# Substitutions in a nanobody against a DUF1508 domain-containing protein

The surface that the nanobody covered on its target, a DUF1508 domain-containing protein, was a patch of strands and connecting loops, where charged side chains lay among small and hydrophobic ones. All structures and binding effects described here, however plausible, were computed and not measured.

Target sequence: MGKFAIKPTNDGKYMFNLIANNNQVICTSQTYTSVANCKVGAESVRKNCAVDVEDQTVEGYEVLKNPKYEMYTDAGGKYRFRLKASNGEIVAASQAYADKASCLKGIRSIGSHAPDAEIVVIEPEE

Starting nanobody: QVQLQESGGGLVQAGGSLRLSCVASGRTDGLNPMVWFRQAPGKERKFVAAIYRDGTIYAESVKGRFTISRDNAKNTVHLQMNSLKPEDTAVYYCHSEDLFSDPQYWGKGTQVTVSS

Predicted complex (target, then binder):
């Protein structure tokens, strides 16, 4: 059972991590100006987590309509995915993976954890 | 709006060292990784090194000779280049991508010339 962990950032904004049962971070969000907006972002991941993957690493790949995952290589040559909502907003981004198989496992992990993940707000140290 | 500015290039004899710097200004949140590319005359830009928040990666041709590092307090990335070879001659570019938007950012480049 995973969780969406909302936490403050150093600039006074908020972001969430989707965290797997083993405490690994599956994906991260952009920053939001409020906890409420951050919760909306987490719900968008929940709503859109089962969409198709556009594999941009294949030459001549077919462009899919939003919502979708986009899998691509970053500027350092590692694999990443991002999840786009229907309006094209990037609601989640992955860590950098060394290979495509691991990146695809990360996408599948969102689909298995996000539907039932509880949204929790985490305070910086108590 | 992010601006990237490289410095530290120059002329050096083979076997020498140079230290490049890339200063990021503007909205720098979300910039990960920070990357050095280089481009020799008439060739494609090639990856040199990247620094992520939790690690580094190097092109095989520079492993053991180049070290990438970051000073977050100054929004600066450095490339320490040791044991330079004539084949390292290129314009070196600082680059970054935003994970949550489309703009990619490039510096103007700094020339490194390694004489034999």
């Amino acid at each position: 059972m995973g969780k969406f962990a909302i936490k403050p950032t150093n600039d006074g904004k908020y972001m969430f991590n989707l965290i797997a049962n083993n405490n690994q971070v599956i994906c991260t969000s952009q920053t939001y100006t409020s906890v409420a907006n951050c919760k909306v972002g987490a719900e968008s991941v929940r709503k859109n987590c089962a969409v198709d993957v556009e594999d941009q690493t294949v030459e001549g790949y077919e462009v899919l309509k939003n919502p979708k995952y986009e899998m691509y290589t970053d500027a350092g040559g590692k694999y990443r995915f991002r999840l786009k909502a229907s309006n094209g907003e990037i609601v989640a981004a992955s860590q950098a993976y060394a290979d495509k198989a691991s990146c695809l496992k990360g996408i599948r992990s969102i689909g298995s954890h996000a539907p039932d993940a509880e949204i929790v707000v985490i305070e910086p140290e108590e | 709006q992010v601006q990237l500015q490289e410095s530290g290039g120059g002329l050096v004899q083979a076997g020498g060292s140079l230290r490049l710097s890339c200063v990021a200004s503007g909205r720098t949140d979300g910039l990960n990784p920070m990357v050095w590319f280089r481009q020799a005359p008439g060739k494609e830009r090639k990856f040199v090194a990247a620094i992520y928040r939790d690690g580094t990666i190097y092109a095989e041709s520079v492993k053991g000779r180049f070290t990438i590092s970051r000073d977050n307090a100054k929004n600066t990335v450095h490339l320490q280049m040791n044991s330079l070879k004539p084949e390292d001659t290129a314009v070196y570019y600082c680059h970054s991508e935003d994970l949550f938007s489309d703009p990619q950012y490039w510096g103007k480049g700094t020339q490194v010339t390694v004489s034999s």

Residues are numbered sequentially along each chain, not by an antibody scheme. Each step altered the nanobody and was compared with the reference, the best design up to that point.

## Step 1: Y to D at position 52

Y52 in CDR2, replaced here by aspartate, had hydrogen-bonded to target D74 and lain against D74, K78 and A96. The variant was predicted to perform far worse than the reference and was dropped. It could not be placed reliably on the target. Aspartate probably covered too little of the ring's surface and may have been repelled by D74.

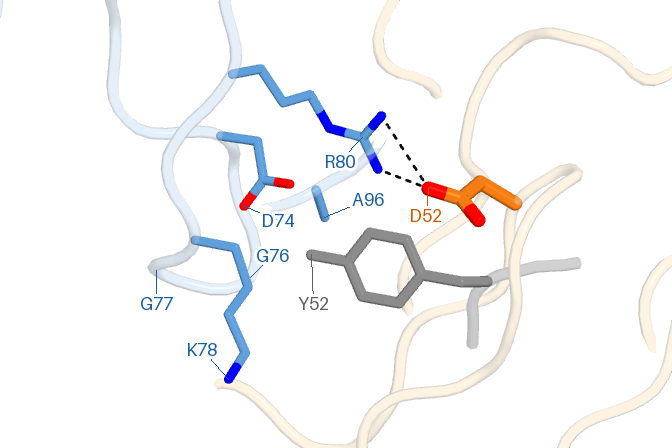
Y to D at position 52 near target D74, K78 and A96, with the old side chain gray, the new one orange and target residues blue. Throughout, dashed lines are the polar contacts of just the one model drawn; the discussion ignores those that don't recur across predictions.

## Step 2: N to Q at 32, A to L at 50, Y to F at 52, L to V at 99

Four binder residues changed together. N32 in CDR1 had grazed target R80, A50 in CDR2 had grazed G76, Y52 had hydrogen-bonded to D74, and L99 in CDR3 had rested on R80. Predicted binding was greatly diminished, and the reference stayed. No dependable complex emerged. Losing the tyrosine hydroxyl or crowding G76 with leucine could have contributed, but neither was tested alone.

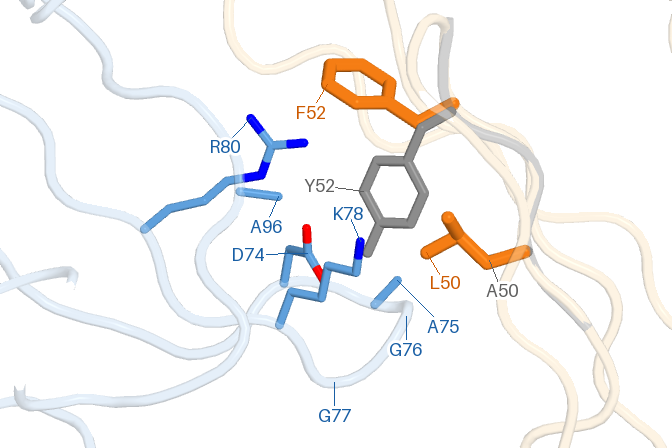
Y to F at 52 and A to L at 50, overlaid on the reference pose near target D74, G76 and K78.

## Step 3: Y to N at position 52

Asparagine took the place of the tyrosine lying against target D74, K78 and A96. The predicted consequence was much weaker binding, with no credible pose, and the variant was set aside. Since neutral asparagine fared like aspartate, lost ring packing seemed a likelier explanation than charge alone.

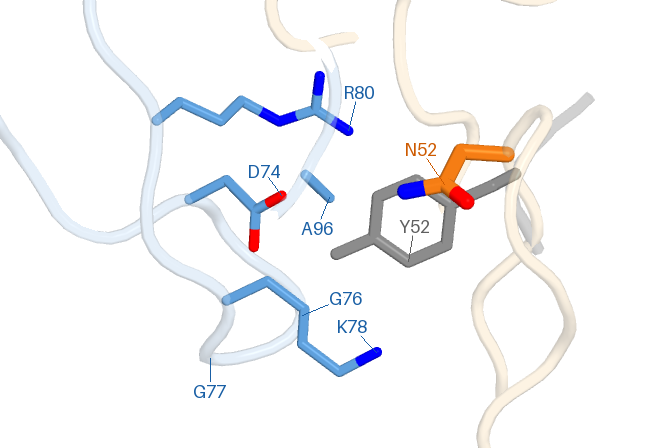
Y to N at position 52 near target D74, K78 and A96.

## Step 4: F to M at position 100

F100 in CDR3, changed to methionine, had nestled against target T28, S29, Q30, I90 and A93. The variant was computed to perform far worse than the reference and was discarded. Its placement was uncertain. Methionine is hydrophobic but flexible, so this patch probably favored a broad, rigid ring.

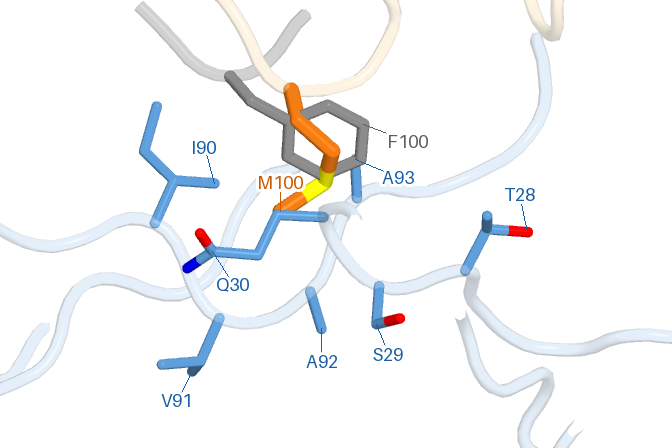
F to M at position 100 among target T28, Q30, I90 and A93.

## Step 5: N to R at 32, P to R at 33, A to V at 50, F to I at 100

Before these substitutions, binder N32 and A50 had brushed target R80 and G76, P33 in CDR1 had rested on D74, and F100 had occupied the patch around I90. Modelled binding fell sharply, and none was kept. No trustworthy pose was found. The missing ring was one suspect, and the added arginines near target R80 were another.

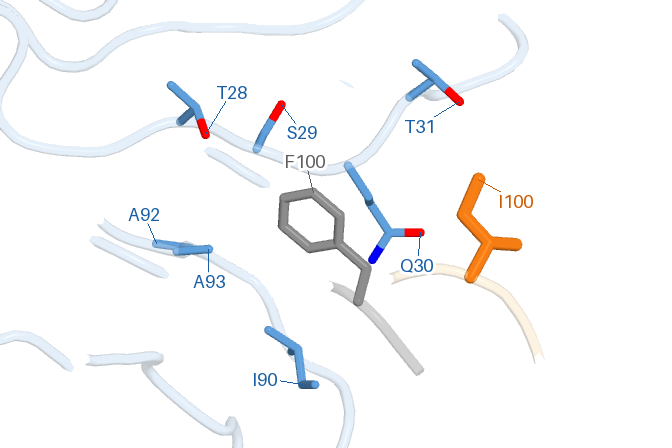
F to I at position 100, overlaid on the reference pose near target Q30, I90 and A93.

## Step 6: D to E at 29, N to A at 32, I to F at 57, L to V at 99

Of the binder residues changed here, D29 in CDR1 had sat near the like-charged target D11, I57 in CDR2 had packed against K78, and N32 and L99 had touched R80. The predicted consequence was roughly preserved binding, so the reference stayed.

E29 remained near D11, A32 still grazed R80, F57 lay on K78, and V99 touched A93 as well as R80. Each replacement apparently did much the same job as its predecessor.

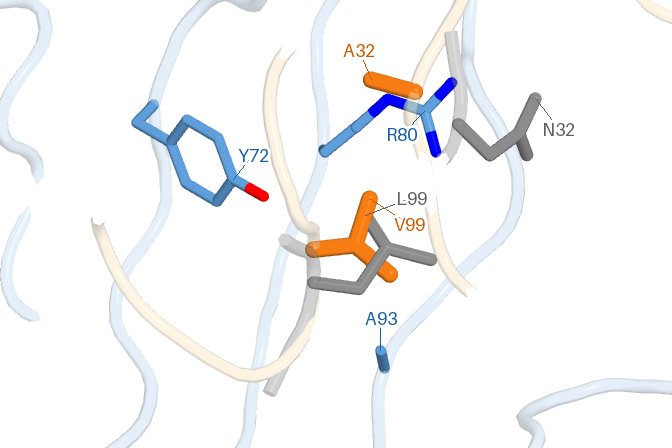
L to V at 99 and N to A at 32 near target Y72, R80 and A93.

## Step 7: I to M at position 57

I57, which had leaned on target K78, became methionine. The variant was predicted to perform on par with the reference and was not adopted. M57 kept the contact, suggesting that the lysine's hydrocarbon stem accepted hydrophobic partners of several shapes.

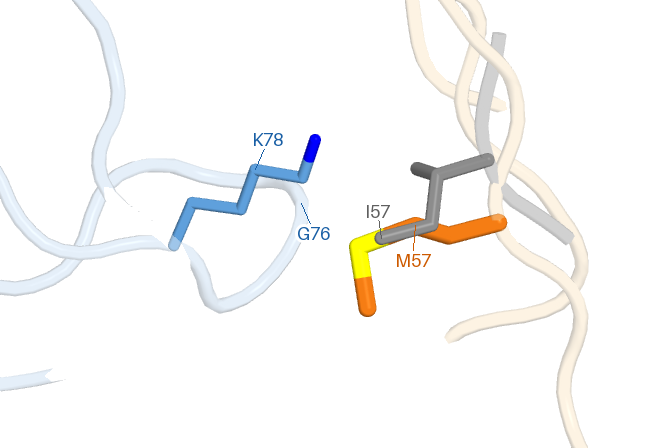
I to M at position 57 beside target G76 and K78.

## Step 8: P to Y at 33, Y to D at 52, D to S at 54, I to N at 57

These substitutions spanned CDR1 and CDR2. P33 and Y52 had both contacted target D74, Y52 and I57 had lain against K78, and binder D54 had lacked a steady partner. Predicted binding was enhanced, and this variant became the reference.

Y33 packed against target D74, A75 and R80 and hydrogen-bonded to the G76 backbone. D52 formed a salt bridge with R80, while S54 brushed Q95 and A96. N57 also bonded to the G76 backbone and still touched K78. Elsewhere, binder D29 paired with target K13, and framework F47 met A75.

Y to D at position 52 had been harmful alone in step 1. Plausibly Y33 now supplied a ring beside D74, freeing position 52 to pair with R80, although the gain could be credited only to the whole set.

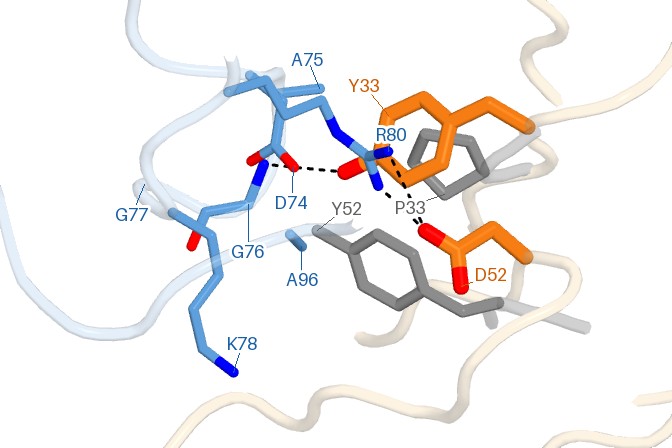
Y to D at 52 and P to Y at 33 near target D74, A75, G76 and R80.

## Step 9: Q to K at position 104

Q104 in CDR3, changed to lysine, had made no lasting contact with the target. The predicted consequence was strengthened binding, and the variant became the reference. K104 had no steady partner either, so contacts did not explain the gain.

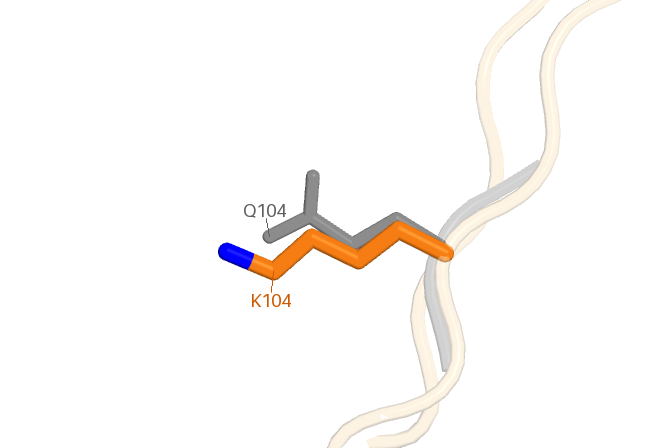
Q to K at position 104, with no target residue close enough to show.

## Step 10: Y to A at position 33

Alanine replaced Y33, which in the current reference lay on target D74 and A75 and hydrogen-bonded to the G76 backbone. The variant was predicted to perform far worse and was dropped. It had no reliable pose, probably because a methyl group could supply neither the packing nor the hydrogen bond.

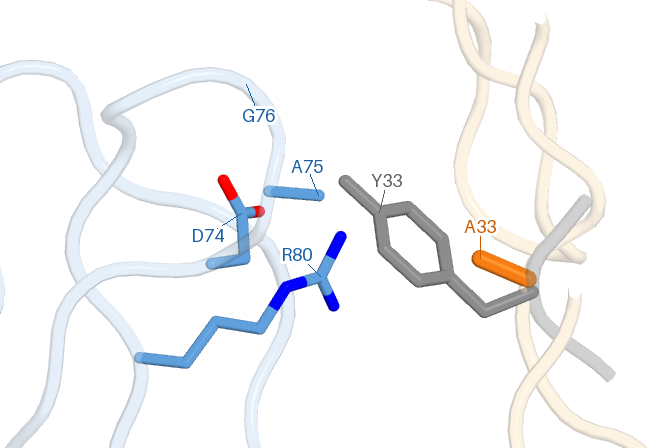
Y to A at position 33, overlaid on the reference pose near target D74, A75 and G76.

## Step 11: Y to N at position 33

The same tyrosine, bonded to target G76, was exchanged for asparagine. Computed binding was greatly diminished, and Y33 stayed. The complex could not be modelled with confidence. Asparagine can form hydrogen bonds but presumably lacked the ring's reach and surface.

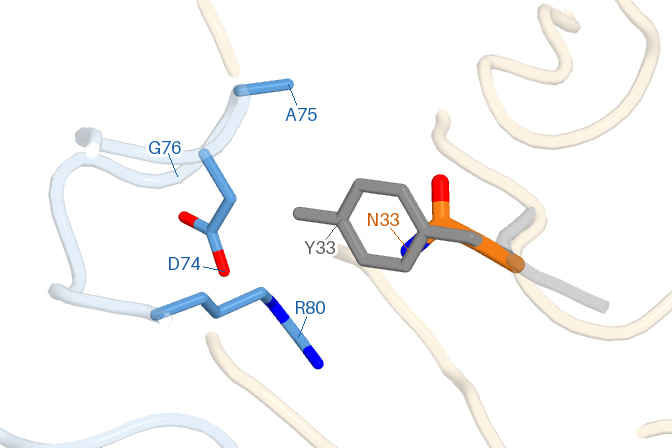
Y to N at position 33, overlaid on the reference pose near target D74, A75 and G76.

## Step 12: D to E at 29, L to R at 99, F to L at 100, S to V at 101

Among the binder residues replaced, D29 had paired with target K13, L99 had rested on R80, F100 had covered the patch from T28 to Q30 along with I90, A92 and A93, and S101 in CDR3 had grazed I90. The predicted consequence was much weaker binding, and the set was rejected. No convincing pose remained. An arginine facing R80 and the loss of the ring were plausible causes that could not be separated.

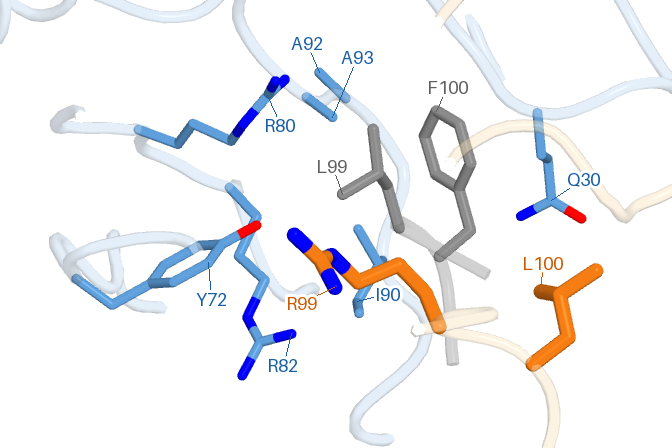
F to L at 100 and L to R at 99, overlaid on the reference pose near target R80, I90 and A93.

## Step 13: N to I at position 57

N57, which had hydrogen-bonded to the target G76 backbone and touched K78, reverted to isoleucine. The variant was computed to perform far worse than the reference, lacked a dependable pose and was discarded. Hydrophobic residues had served here in the starting design, so the remodelled interface had probably come to rely on the asparagine's hydrogen bond.

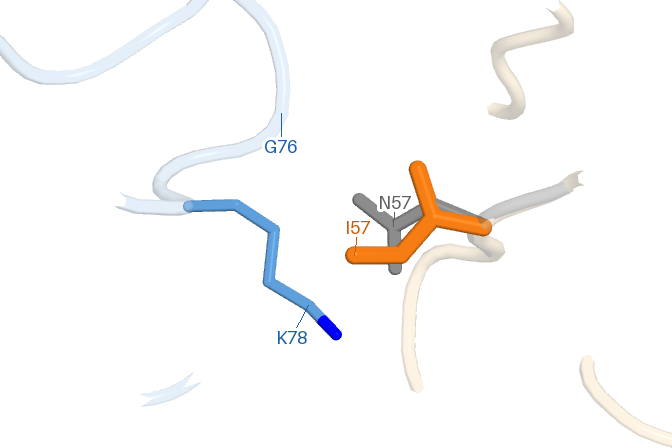
N to I at position 57, overlaid on the reference pose beside target G76 and K78.

## Step 14: Y to R at position 33

Arginine replaced the tyrosine lying across target D74, A75 and G76. Predicted binding dropped steeply, and the reference stayed. No credible placement was found. Arginine might have paired with D74, but it was probably a poor substitute for the flat ring and brought positive charge near R80.

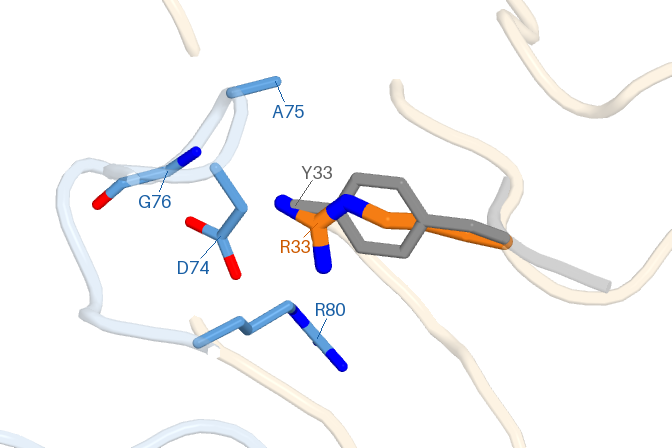
Y to R at position 33, overlaid on the reference pose near target D74, G76 and R80.

## Step 15: Y to W at position 33

Y33, with its packing on target D74 and A75 and its bond to G76, became tryptophan. The predicted consequence was greatly weakened binding, and the substitution was not kept.

W33 packed against D74, A75 and R80, but the G76 hydrogen bond was gone. Binder F47 also lost target A75, and F100 lost T28. Aromaticity was apparently not enough: the larger ring lacked the hydroxyl and may have shifted the binder.

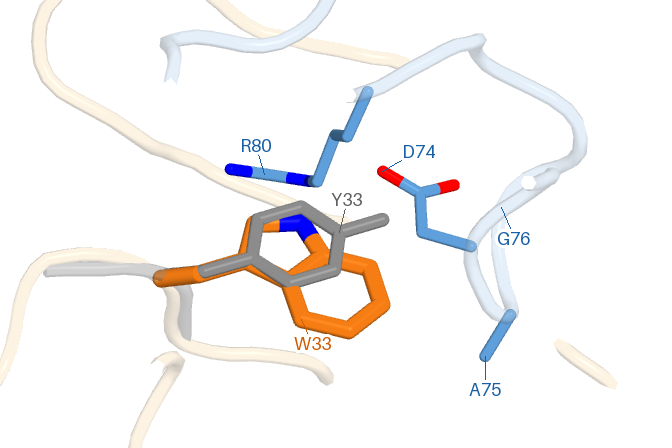
Y to W at position 33 near target D74, A75 and R80, with the earlier binder overlaid on the new pose.

## Step 16: D to Y at 52, N to R at 57, F to L at 100, S to N at 101

Before this set of substitutions, binder D52 had paired with target R80, N57 had bonded to G76, and F100 and S101 had met the patch around I90. The variant was predicted to perform far worse than the reference and was dropped. Its pose was unresolved. The salt bridge, the asparagine and the ring all went at once, so no single cause could be assigned.

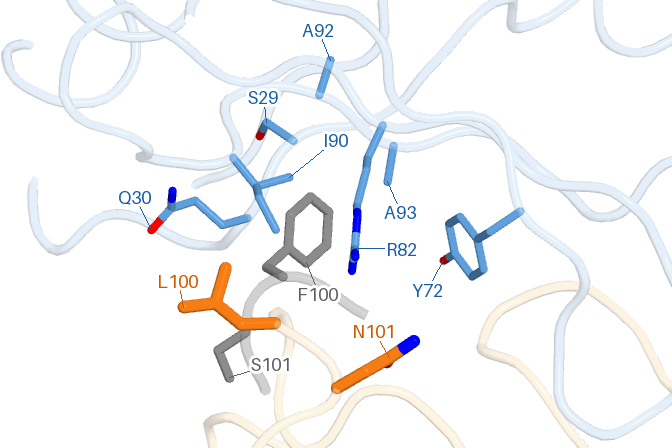
F to L at 100 and S to N at 101, overlaid on the reference pose near target R82, I90 and A93.

## Step 17: P to R at position 103

P103 in CDR3, changed to arginine, had made no steady target contact. Predicted binding was greatly enhanced, and the variant became the reference.

R103 had no steady partner either, but the backbone of binder S101 gained a hydrogen bond to target R82. Proline restricts backbone geometry, so its removal may have let CDR3 settle against the target.

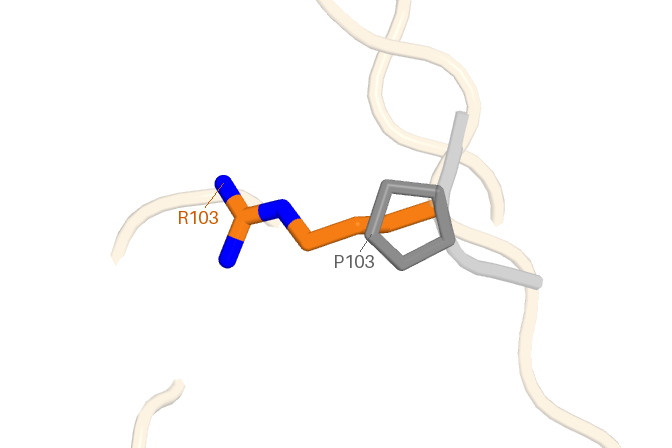
P to R at position 103, with no target residue close enough to show.

## The best design and what the target favored

The best design carried the substitutions from steps 8, 9 and 17. It was predicted to bind far better than the start, with a confidently modelled interface.

Final nanobody: QVQLQESGGGLVQAGGSLRLSCVASGRTDGLNYMVWFRQAPGKERKFVAAIDRSGTNYAESVKGRFTISRDNAKNTVHLQMNSLKPEDTAVYYCHSEDLFSDRKYWGKGTQVTVSS

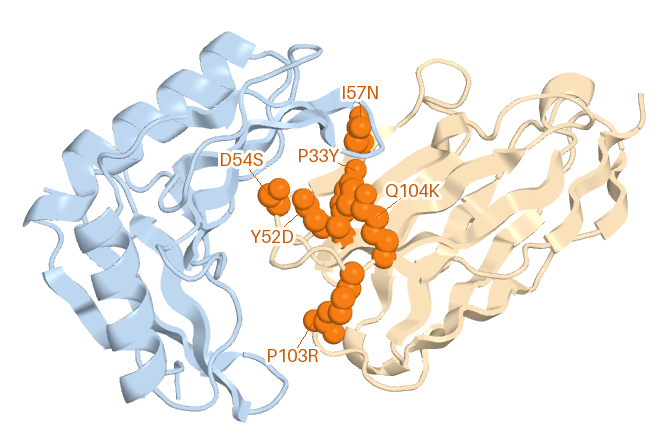
The final complex, with the target pale blue, the binder pale orange and side chains that differ from the start as orange spheres.

The predictions favored two aromatic anchors on the binder. F100 covered target T28 to Q30, I90, A92 and A93. Y33 lay on D74, A75 and R80, with its hydrogen bond going to D74 in the final model. Nearby, N57 supplied an amide for the G76 backbone, while binder V35, F37 and F47 gave A75 hydrophobic company.

The target's basic residues were met by binder aspartates: D29 paired with K13, D52 with R80, and D102 with R82. Binder L99 added packing on R80, and R53 rested on target M15. Arginine at 103 and lysine at 104 were also favored, apparently indirectly.

The predictions argued against replacing either anchor, even with methionine at 100 or tryptophan at 33, and against restoring isoleucine at 57 in the remodelled interface. They also disfavored a small polar residue at 52 on its own: aspartate was favored there only when positions 33, 54 and 57 changed with it.